Computed substitutions in a minibinder against the ribosomal protein mL49

Our target today is mL49 from the truffle genus Tuber, a protein of the large subunit of the mitochondrial ribosome. The stretch we work with may be only one domain of it.

Target sequence: MLPTTNCYIVQRKIEPLPYFVHRTENNNFPVYQEYKAGGNKLQTRIRRVEGNLQFLRDQIESALRMEKGQVKISSLAGHVIVKGRRRDEIVRFLSDLGF

The site combines two kinds of surface. One is a strand and the loop after it, running through I73, S74, S75, L76 and A77 to H79, which offers greasy side chains, small polar ones and some exposed backbone. The other is a charged loop with R47, R48 and E50, with H22 close by. Q54 sits on a nearby helix.

The binder is a minibinder of 84 residues, mostly helical.

Starting binder: PSYKEIFARVYRAIMEEIPPDDGFAREMLEKRHRRVMSGSEEEAKKIAKAYFDLLLEDPEEFERFARRHPEAARLIRRVVREAQ

Here is the predicted structure of the unmutated complex.
């Protein structure tokens, strides 16, 4: 059996989300690994989020099994900031949702 | 002042803090402003409250903003307080 029935992909997420993550002009996910002042404090920033940032934060906490407080919102810029080196996980998460 | 007037003043202050290279963040704030201005006063209150609640979720970022924009920060706190 081929490993996929390509029912996949754009239809994995069927409920409307109260937010949208817009890809960059180069059609990339807007997810950036950052180095925070204070040495070993890495974080991953999601930009270009429209809508309910709190919902996205809660989803990421659940999906990545993170403790409370490890996913934050940058209020002024409308970004979601995830503790640690999580870029690949977040990109896969967003891809699986159909962004 | 009305919620539309409050939002317009806050909008100008936040727009000053968004870097020019974050055009998406600026566009999203512009869209929010248009929805506030085109709606009823009740709709303006709802949009303003939701956005201002979000701004207060990062106390350090908000306090830096408040230092640069004390009047806008006072208005934000008033709206959140009034709406419970």
């Amino acid at each position: 059996m081929l490993p996929t029935t390509n029912c996949y992909i754009v239809q994995r997420k069927i409920e409307p989300l109260p937010y949208f993550v817009h890809r960059t002009e180069n059609n990339n996910f807007p997810v950036y690994q950052e180095y925070k002042a204070g040495g070993n404090k890495l974080q991953t920033r999601i930009r270009r989020v429209e809508g309910n940032l709190q919902f996205l934060r809660d989803q990421i906490e659940s999906a990545l099994r993170m403790e409370k407080g490890q996913v934050k919102i940058s209020s002024l810029a409308g970004h979601v900031i995830v503790k640690g080196r999580r870029r690949d996980e977040i990109v896969r998460f967003l891809s699986d949702l159909g962004f | 002042p009305s919620y539309k007037e409050i939002f317009a003043r806050v909008y100008r202050a936040i727009m000053e803090e968004i870097p020019p290279d974050d055009g998406f963040a600026r566009e999203m704030l512009e869209k929010r402003h248009r929805r506030v201005m085109s709606g009823s006063e009740e709709e303006a209150k709802k949009i303003a409250k939701a956005y201002f609640d979000l701004l207060l979720e990062d106390p350090e970022e908000f306090e830096r903003f408040a230092r640069r924009h004390p009047e806008a920060a006072r208005l934000i706190r008033r709206v959140v307080r009034e709406a419970q």

In the starting model, the binder's I14, L55 and F65 rest on the target's L76, and its E61 hydrogen-bonds to S74 and to the backbone of S75 and L76. Binder D22 pairs with R47 and H79, while F24 covers H22 and R48. Structures and binding effects alike are a computer model's predictions, presumably reasonable guesses, and nothing here has been measured.

Each variant is compared with the reference, meaning the best design so far.

1. The first variant carries the substitution D58E, in the loop between the third and fourth helices. Predicted affinity is much higher, so E58 joins the reference. D58 only grazes the target's I73, whereas E58 lies firmly against it. The neighboring E57 gives up its packing on Q54 and its salt bridge with the target's R57. Glutamate has the same charge as aspartate but is longer, and that extra reach probably helps it cover I73.

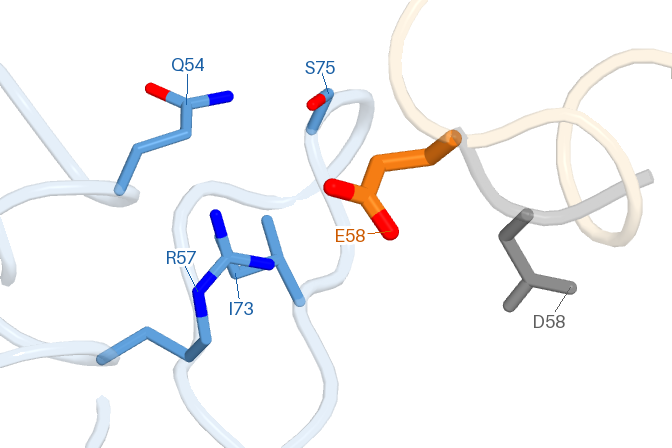
Binder substitution D58E near target residues Q54, R57, I73 and S75, with the old side chain in gray, the new one in orange and the target in blue. Only one of the repeated predictions is pictured each time, with dashes for its possible hydrogen bonds; the discussion ignores those that don't recur across predictions.

2. Next come I18T, in the loop after the first helix, and M28L, on the second helix, made together. Predicted affinity is much lower, and the reference stands. The contacts hardly register the change: residue 18 touches L76 only lightly before and after, residue 28 stays against E50, and K31 even gains a salt bridge with E50. These contacts don't explain the drop, and the pair can't tell us which substitution matters more.

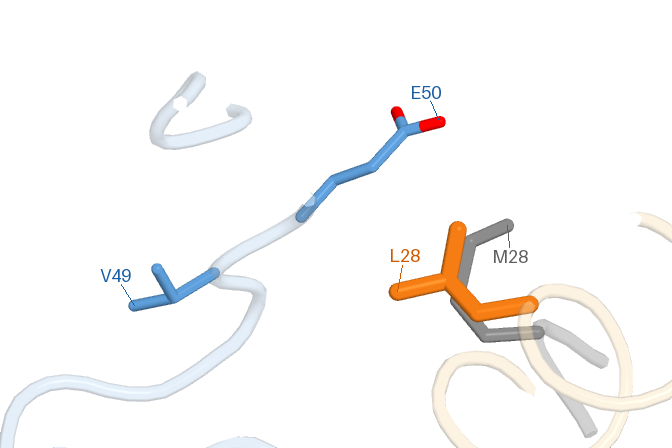
Binder substitution M28L beside target residues V49 and E50.

3. This variant pairs L55A, on the third helix, with E58A, in the loop just after it. Its predicted affinity is much lower than the reference's. In the reference, L55 covers S75 and L76 while E58 lies on I73. With two alanines the model no longer settles on a trustworthy placement, so there are no new contacts to read. Alanine is much smaller than either residue, and lost coverage is a likely reason, though the two effects are not separated here.

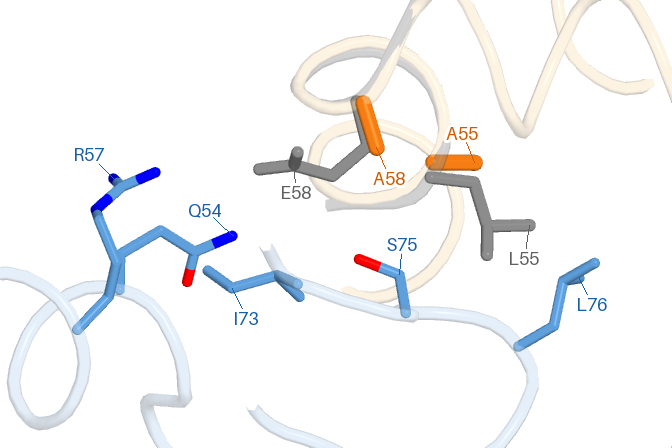
Binder substitutions L55A and E58A, with the variant laid onto the earlier design's pose, near target residues Q54, R57, I73, S75 and L76.

4. Here the substitution is M37Q, near the end of the second helix. Predicted affinity is lower, and M37 stays in the reference. Neither methionine nor glutamine has a lasting contact with the target, so the interface offers no explanation. It does remind us that a position away from the target can still matter to the prediction.

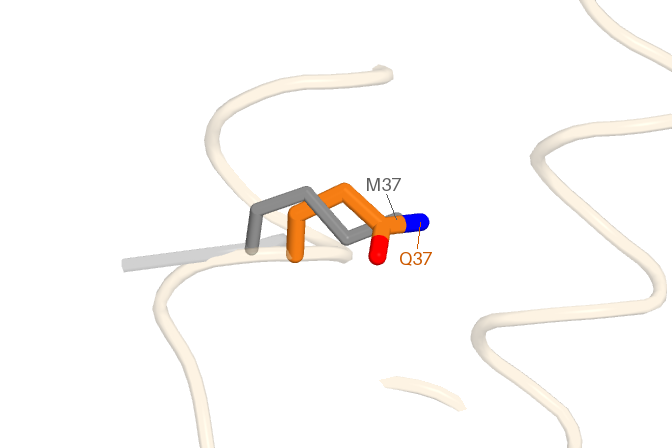
Binder substitution M37Q, with no target residue close enough to be drawn.

5. Now R9H, on the first helix. Predicted affinity is essentially unchanged, and the reference keeps its arginine. Residue 9 has no steady contact with the target in either form, which fits the flat result.

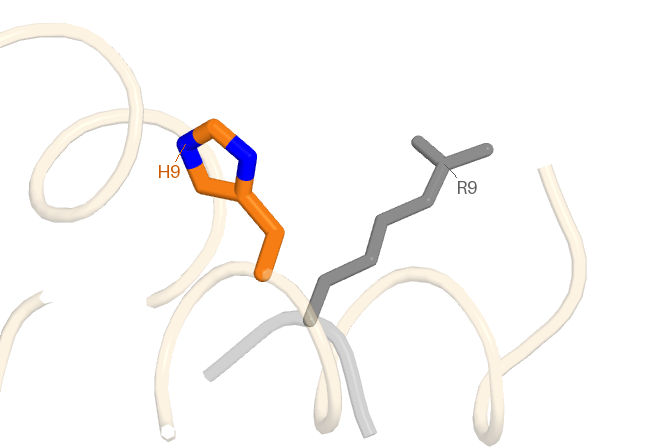
Binder substitution R9H, with no target residue close enough to be drawn.

6. We return to the third helix with L55F. Predicted affinity is much lower, and L55 remains. Phenylalanine still covers S75 and L76, and its backbone makes a hydrogen bond to S75. Elsewhere, though, E61 loses its hydrogen bond to the backbone of L76, and F65 comes off L76. The larger aromatic ring may crowd its neighbors, so being greasy is apparently not enough at this position.

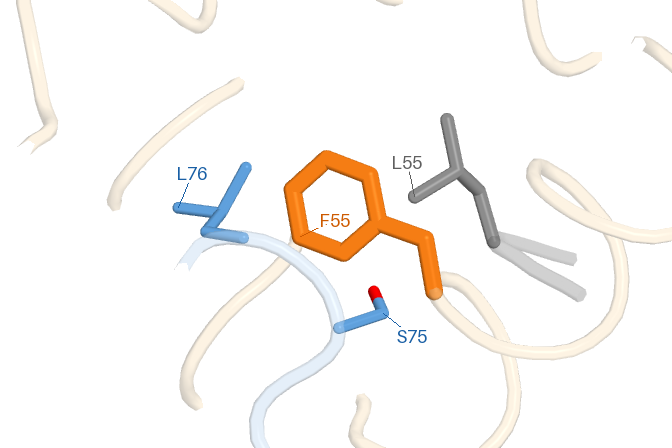
Binder substitution L55F against target residues S75 and L76.

7. This variant changes both ends of a short stretch leading into the second helix: D22I and F24D. Predicted affinity is much lower than for the reference. There, D22 forms a salt bridge with R47 and a hydrogen bond to H79, and F24 rests on H22 and R48. The variant has no placement we can rely on. Isoleucine cannot supply the negative charge that pairs with R47, and aspartate lacks the aromatic surface of phenylalanine. Either loss could contribute, and the pair doesn't divide the blame.

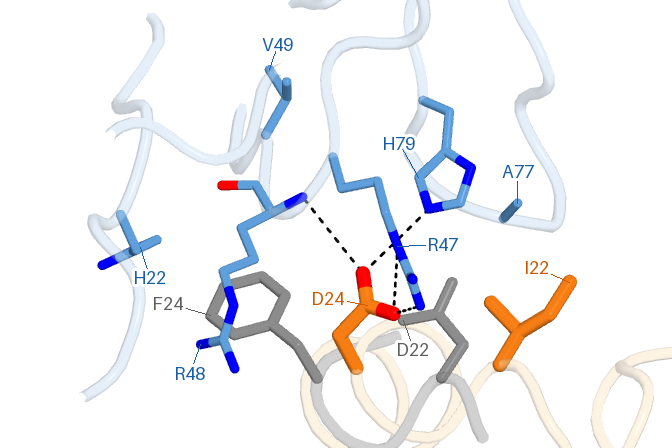
Binder substitutions D22I and F24D near target residues H22, R47, R48, V49, A77 and H79.

8. In the same loop, the next variant combines D21K and D22Q. It also has a much lower predicted affinity, and both aspartates stay. D21 makes slight contact with R47 in the reference, and D22 pairs with R47 and H79. Again the model gives no dependable pose. The likely problem is charge: two acids facing an arginine become one positive and one neutral side chain. How much each contributes remains open.

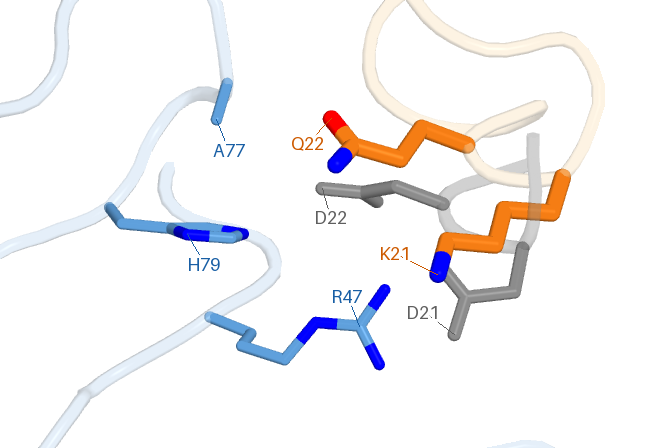
Binder substitutions D21K and D22Q near target residues R47, A77 and H79.

9. The substitutions here are F24Y, on the second helix, and E58D, which puts back the residue replaced in the first variant. Predicted affinity is much lower, and the reference keeps F24 and E58. No reliable pose emerges, so we cannot say what Y24 touches. The shorter aspartate at 58 is probably part of the cost, since the opposite exchange helped on its own. What tyrosine adds to that cost is unclear.

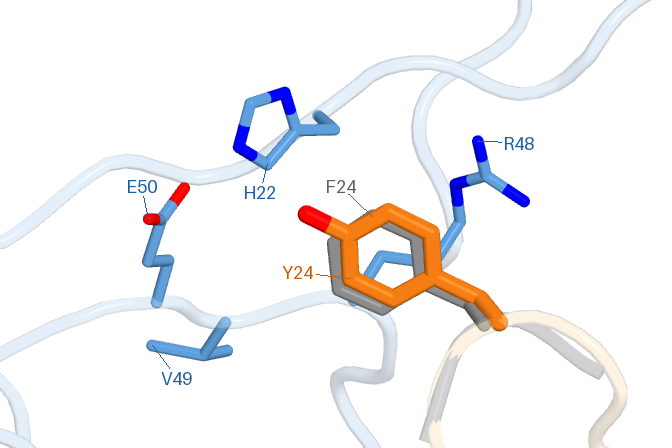
Binder substitution F24Y near target residues H22, R48, V49 and E50.

10. L55A now appears alone. Predicted affinity is much lower, and leucine is retained. L55 covers S75 and L76 in the reference, while the alanine variant has no placement the model is sure of. Alanine probably leaves too little greasy surface over L76. This also tells us that L55A is costly without E58A beside it, although the share of E58A in the earlier pair is still unknown.

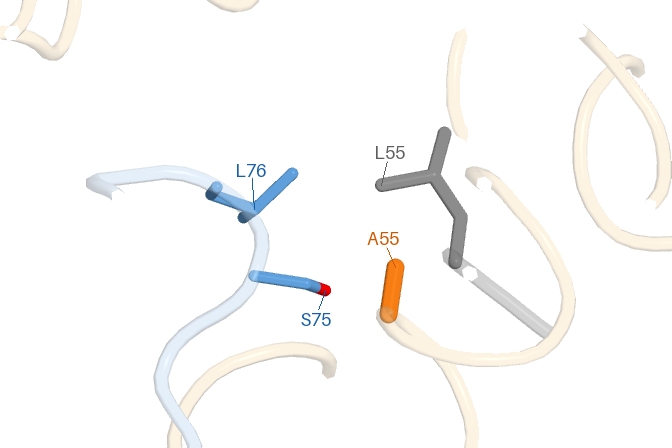
Binder substitution L55A near target residues S75 and L76.

11. D21E lengthens an acidic side chain in the loop before the second helix. Predicted affinity is lower, and D21 stays. Both acids just brush R47 and both are negative, so the contacts don't account for the loss. The longer acid that suits position 58 is not favored here.

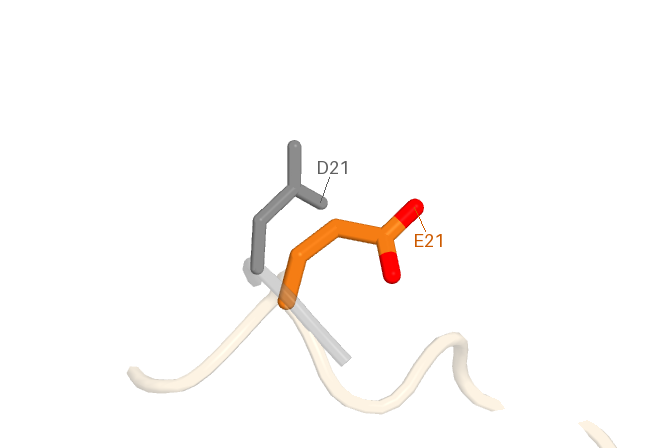
Binder substitution D21E, with no target residue close enough to be drawn.

12. On the fourth helix we have E61Q, which removes a charge and nearly keeps the size. Predicted affinity is much lower, and the reference holds on to E61. Glutamine keeps the hydrogen bond to S74 and still lies against it. Gone are the contact with L76 and the hydrogen bonds to the backbone of S75 and L76. The acid's negative charge probably makes those bonds stronger than a neutral amide can.

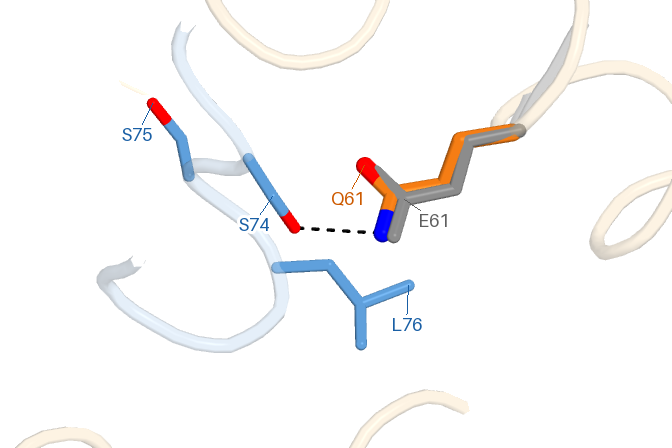
Binder substitution E61Q, with the old binder laid onto the new pose, near target residues S74, S75 and L76.

13. Two substitutions come together: K31R, on the second helix, and P59E, at the start of the fourth. Predicted affinity is higher, and both are carried into the reference. K31 has no steady contact there, while R31 lightly touches E50. Residue 59 stays clear of the target in both forms. Arginine is positive and E50 negative, so a mild attraction is plausible, but the gain belongs to the pair, and we can't assign it to either member.

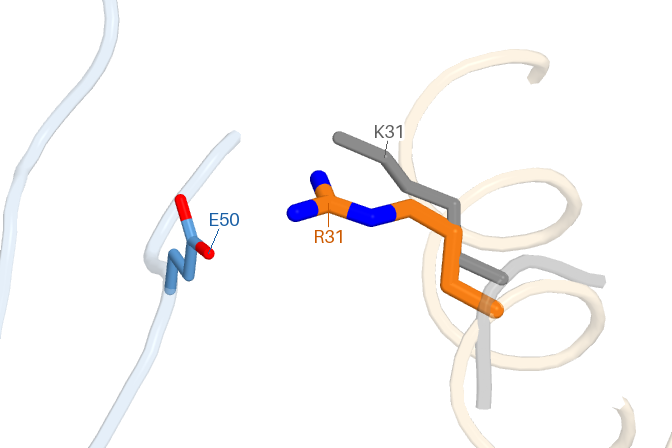
Binder substitution K31R near target residue E50.

14. The substitution is F24P, near the start of the second helix. Predicted affinity is much lower, so F24 stays. P24 still rests on H22 and R48, and new contacts even appear: E17 on L76, and hydrogen bonds linking D21 and D22 to R48. In exchange, A25 comes off A77, the backbone of L54 loses its hydrogen bond to S75, and E58 leaves I73. Proline is rigid and lacks phenylalanine's aromatic ring, so it may both disturb the local backbone and cover less.

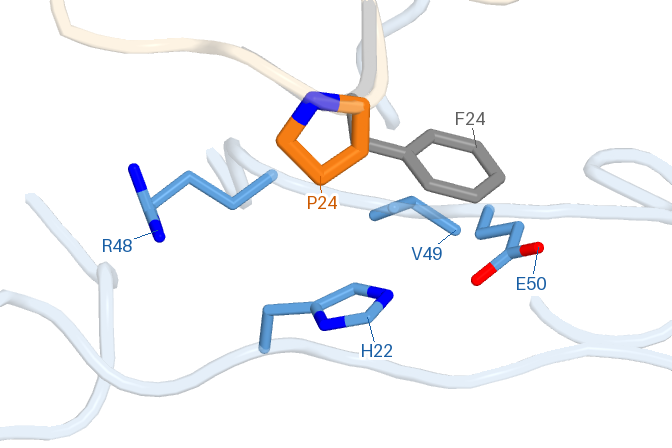
Binder substitution F24P, with the old binder laid onto the new pose, near target residues H22, R48, V49 and E50.

15. At the same position, F24W tries a larger aromatic side chain. Its predicted affinity is much lower too, and phenylalanine remains in the reference. Tryptophan keeps the contacts with H22 and R48, and E58 gains a salt bridge with the target's R57. The listed contacts therefore don't explain the loss. Sheer bulk is a possible cause.

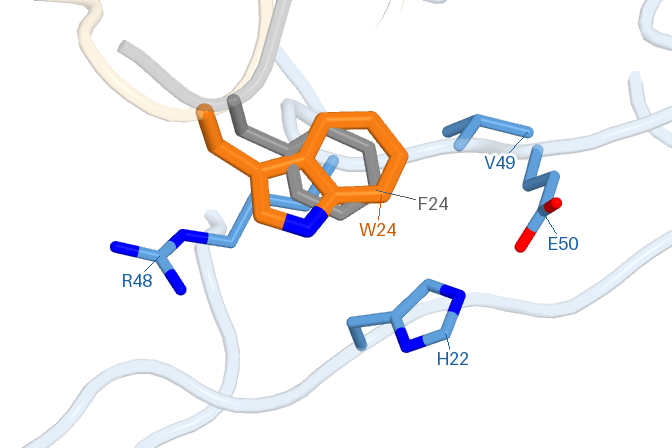
Binder substitution F24W near target residues H22, R48, V49 and E50.

16. I18M exchanges one greasy side chain for another in the loop after the first helix. Predicted affinity is lower, and I18 stays. Both residues make only slight contact with L76, so the interface gives no clear reason. Isoleucine is branched and methionine is more flexible, but whether that matters here is uncertain.

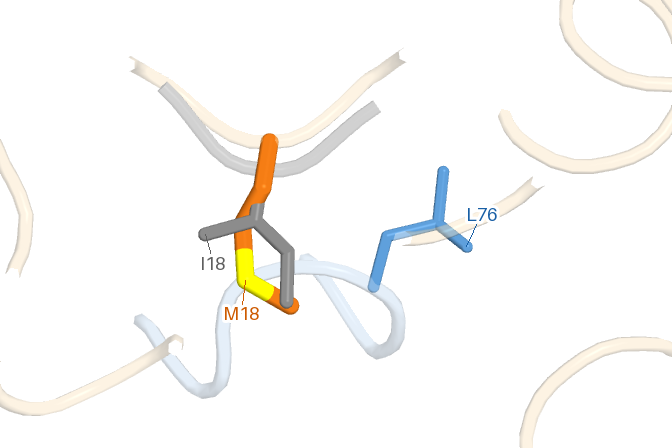
Binder substitution I18M near target residue L76.

17. E61D keeps the negative charge on the fourth helix but shortens the side chain. Predicted affinity is much lower, and E61 is kept. The hydrogen bonds to S74 and to the backbone of S75 and L76 disappear, leaving D61 with only faint contacts to I73, S74, S75 and L76. The shorter acid probably cannot reach far enough.

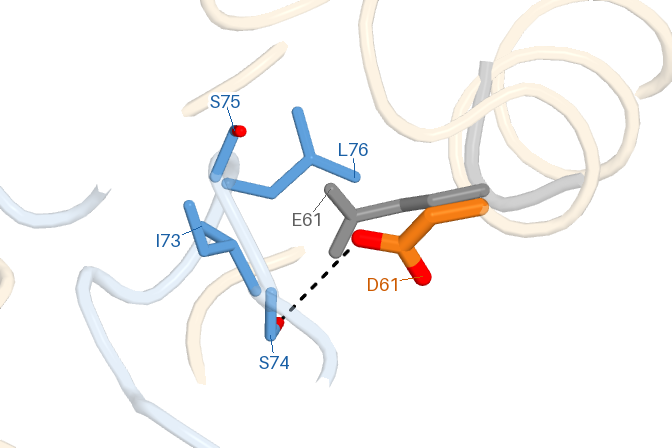
Binder substitution E61D near target residues I73, S74, S75 and L76.

18. This variant makes two changes on the fourth helix, E61H and F65Y. Predicted affinity is much lower, and the reference is unchanged. The binder is now modelled in a different pose, with H61 just touching the target's R12, K13 and I14, and Y65 without steady contact. The reference has E61 bonded around S74 to L76 and F65 resting on L76. Histidine lacks glutamate's negative charge, and tyrosine adds a polar group to a greasy contact. Either could weaken the original arrangement, and the pair doesn't say which does.

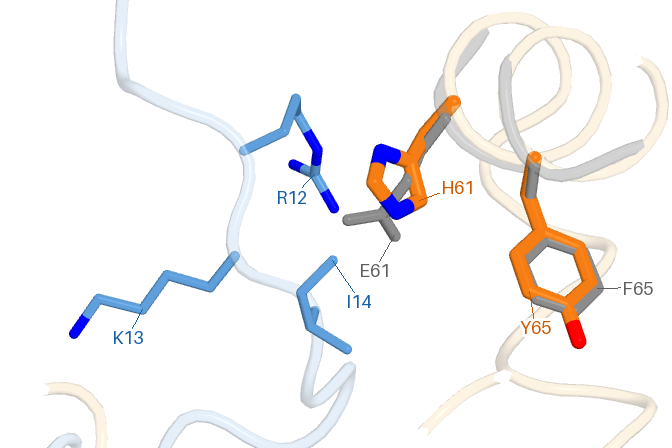
Binder substitutions E61H and F65Y, with the old binder laid onto the new pose, near target residues R12, K13 and I14.

19. The substitution is P19D, in the loop between the first two helices. Predicted affinity is higher, and D19 enters the reference. P19 has no lasting contact with the target, whereas D19 lightly touches R47. A negative side chain near a positive one is a reasonable explanation, though the contact is slight.

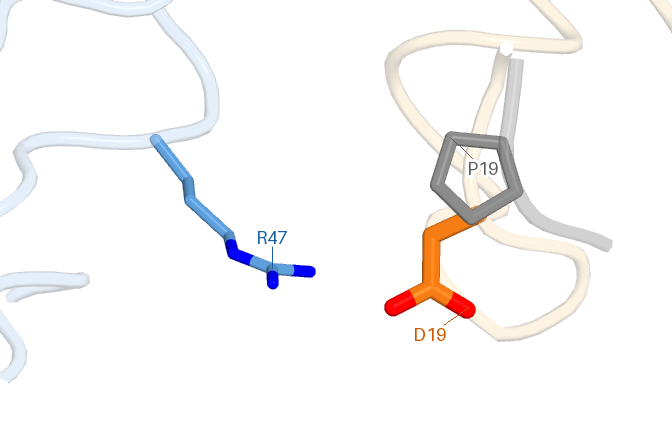
Binder substitution P19D near target residue R47.

That is the last variant, and the reference it leaves is the best design overall. It differs from the start by P19D, K31R, D58E and P59E, and its predicted affinity is much higher than the starting design's. The model is confident of its interface.

Final binder: PSYKEIFARVYRAIMEEIDPDDGFAREMLERRHRRVMSGSEEEAKKIAKAYFDLLLEEEEEFERFARRHPEAARLIRRVVREAQ

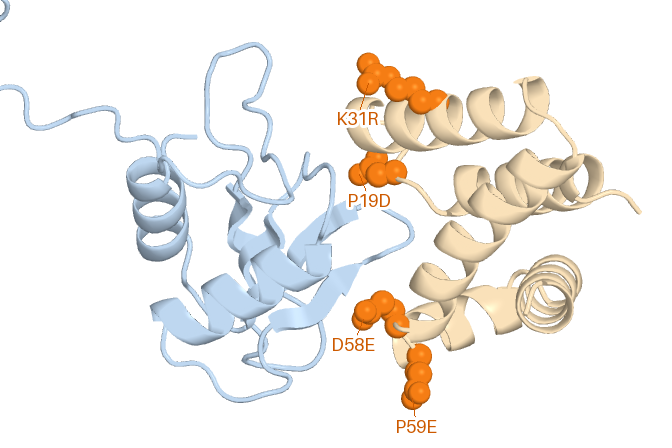
The whole final complex, with the target in pale blue, the binder in pale orange and the side chains that differ from the start as orange spheres.

So what does this target want from a binder, as far as the predictions go? Over S75 and L76 they favor a leucine at binder position 55. Alanine, which is smaller, and phenylalanine, which is larger, each cost a great deal alone. Beside it, position 61 calls for glutamate, with both its charge and its length: glutamine lacks the first, aspartate the second, and both fare much worse. Position 58 favors glutamate over aspartate, probably for its reach to I73.

Over H22 and R48, position 24 favors phenylalanine. Proline and tryptophan each do much worse alone, while tyrosine and aspartate were tried only alongside other changes. Near R47, the predictions favor negative side chains. D19 helps, and D22 holds the modelled salt bridge, though D22 was never changed by itself. More length is not always welcome, since D21E is worse.

Some lessons stay tentative. R31 and E59 arrived together, so their separate worth is unknown. F65 and M28 touch the target but were changed only in pairs, and I14, A25 and L54 were never varied. I18 is best left alone, although its contacts don't say why. The predictions advise against trimming the greasy cover on L76, removing the acids that face R47, or swapping E61 for a near relative. Nor is a residue far from the target automatically free to change: R9H makes no difference, but M37Q lowers the predicted affinity.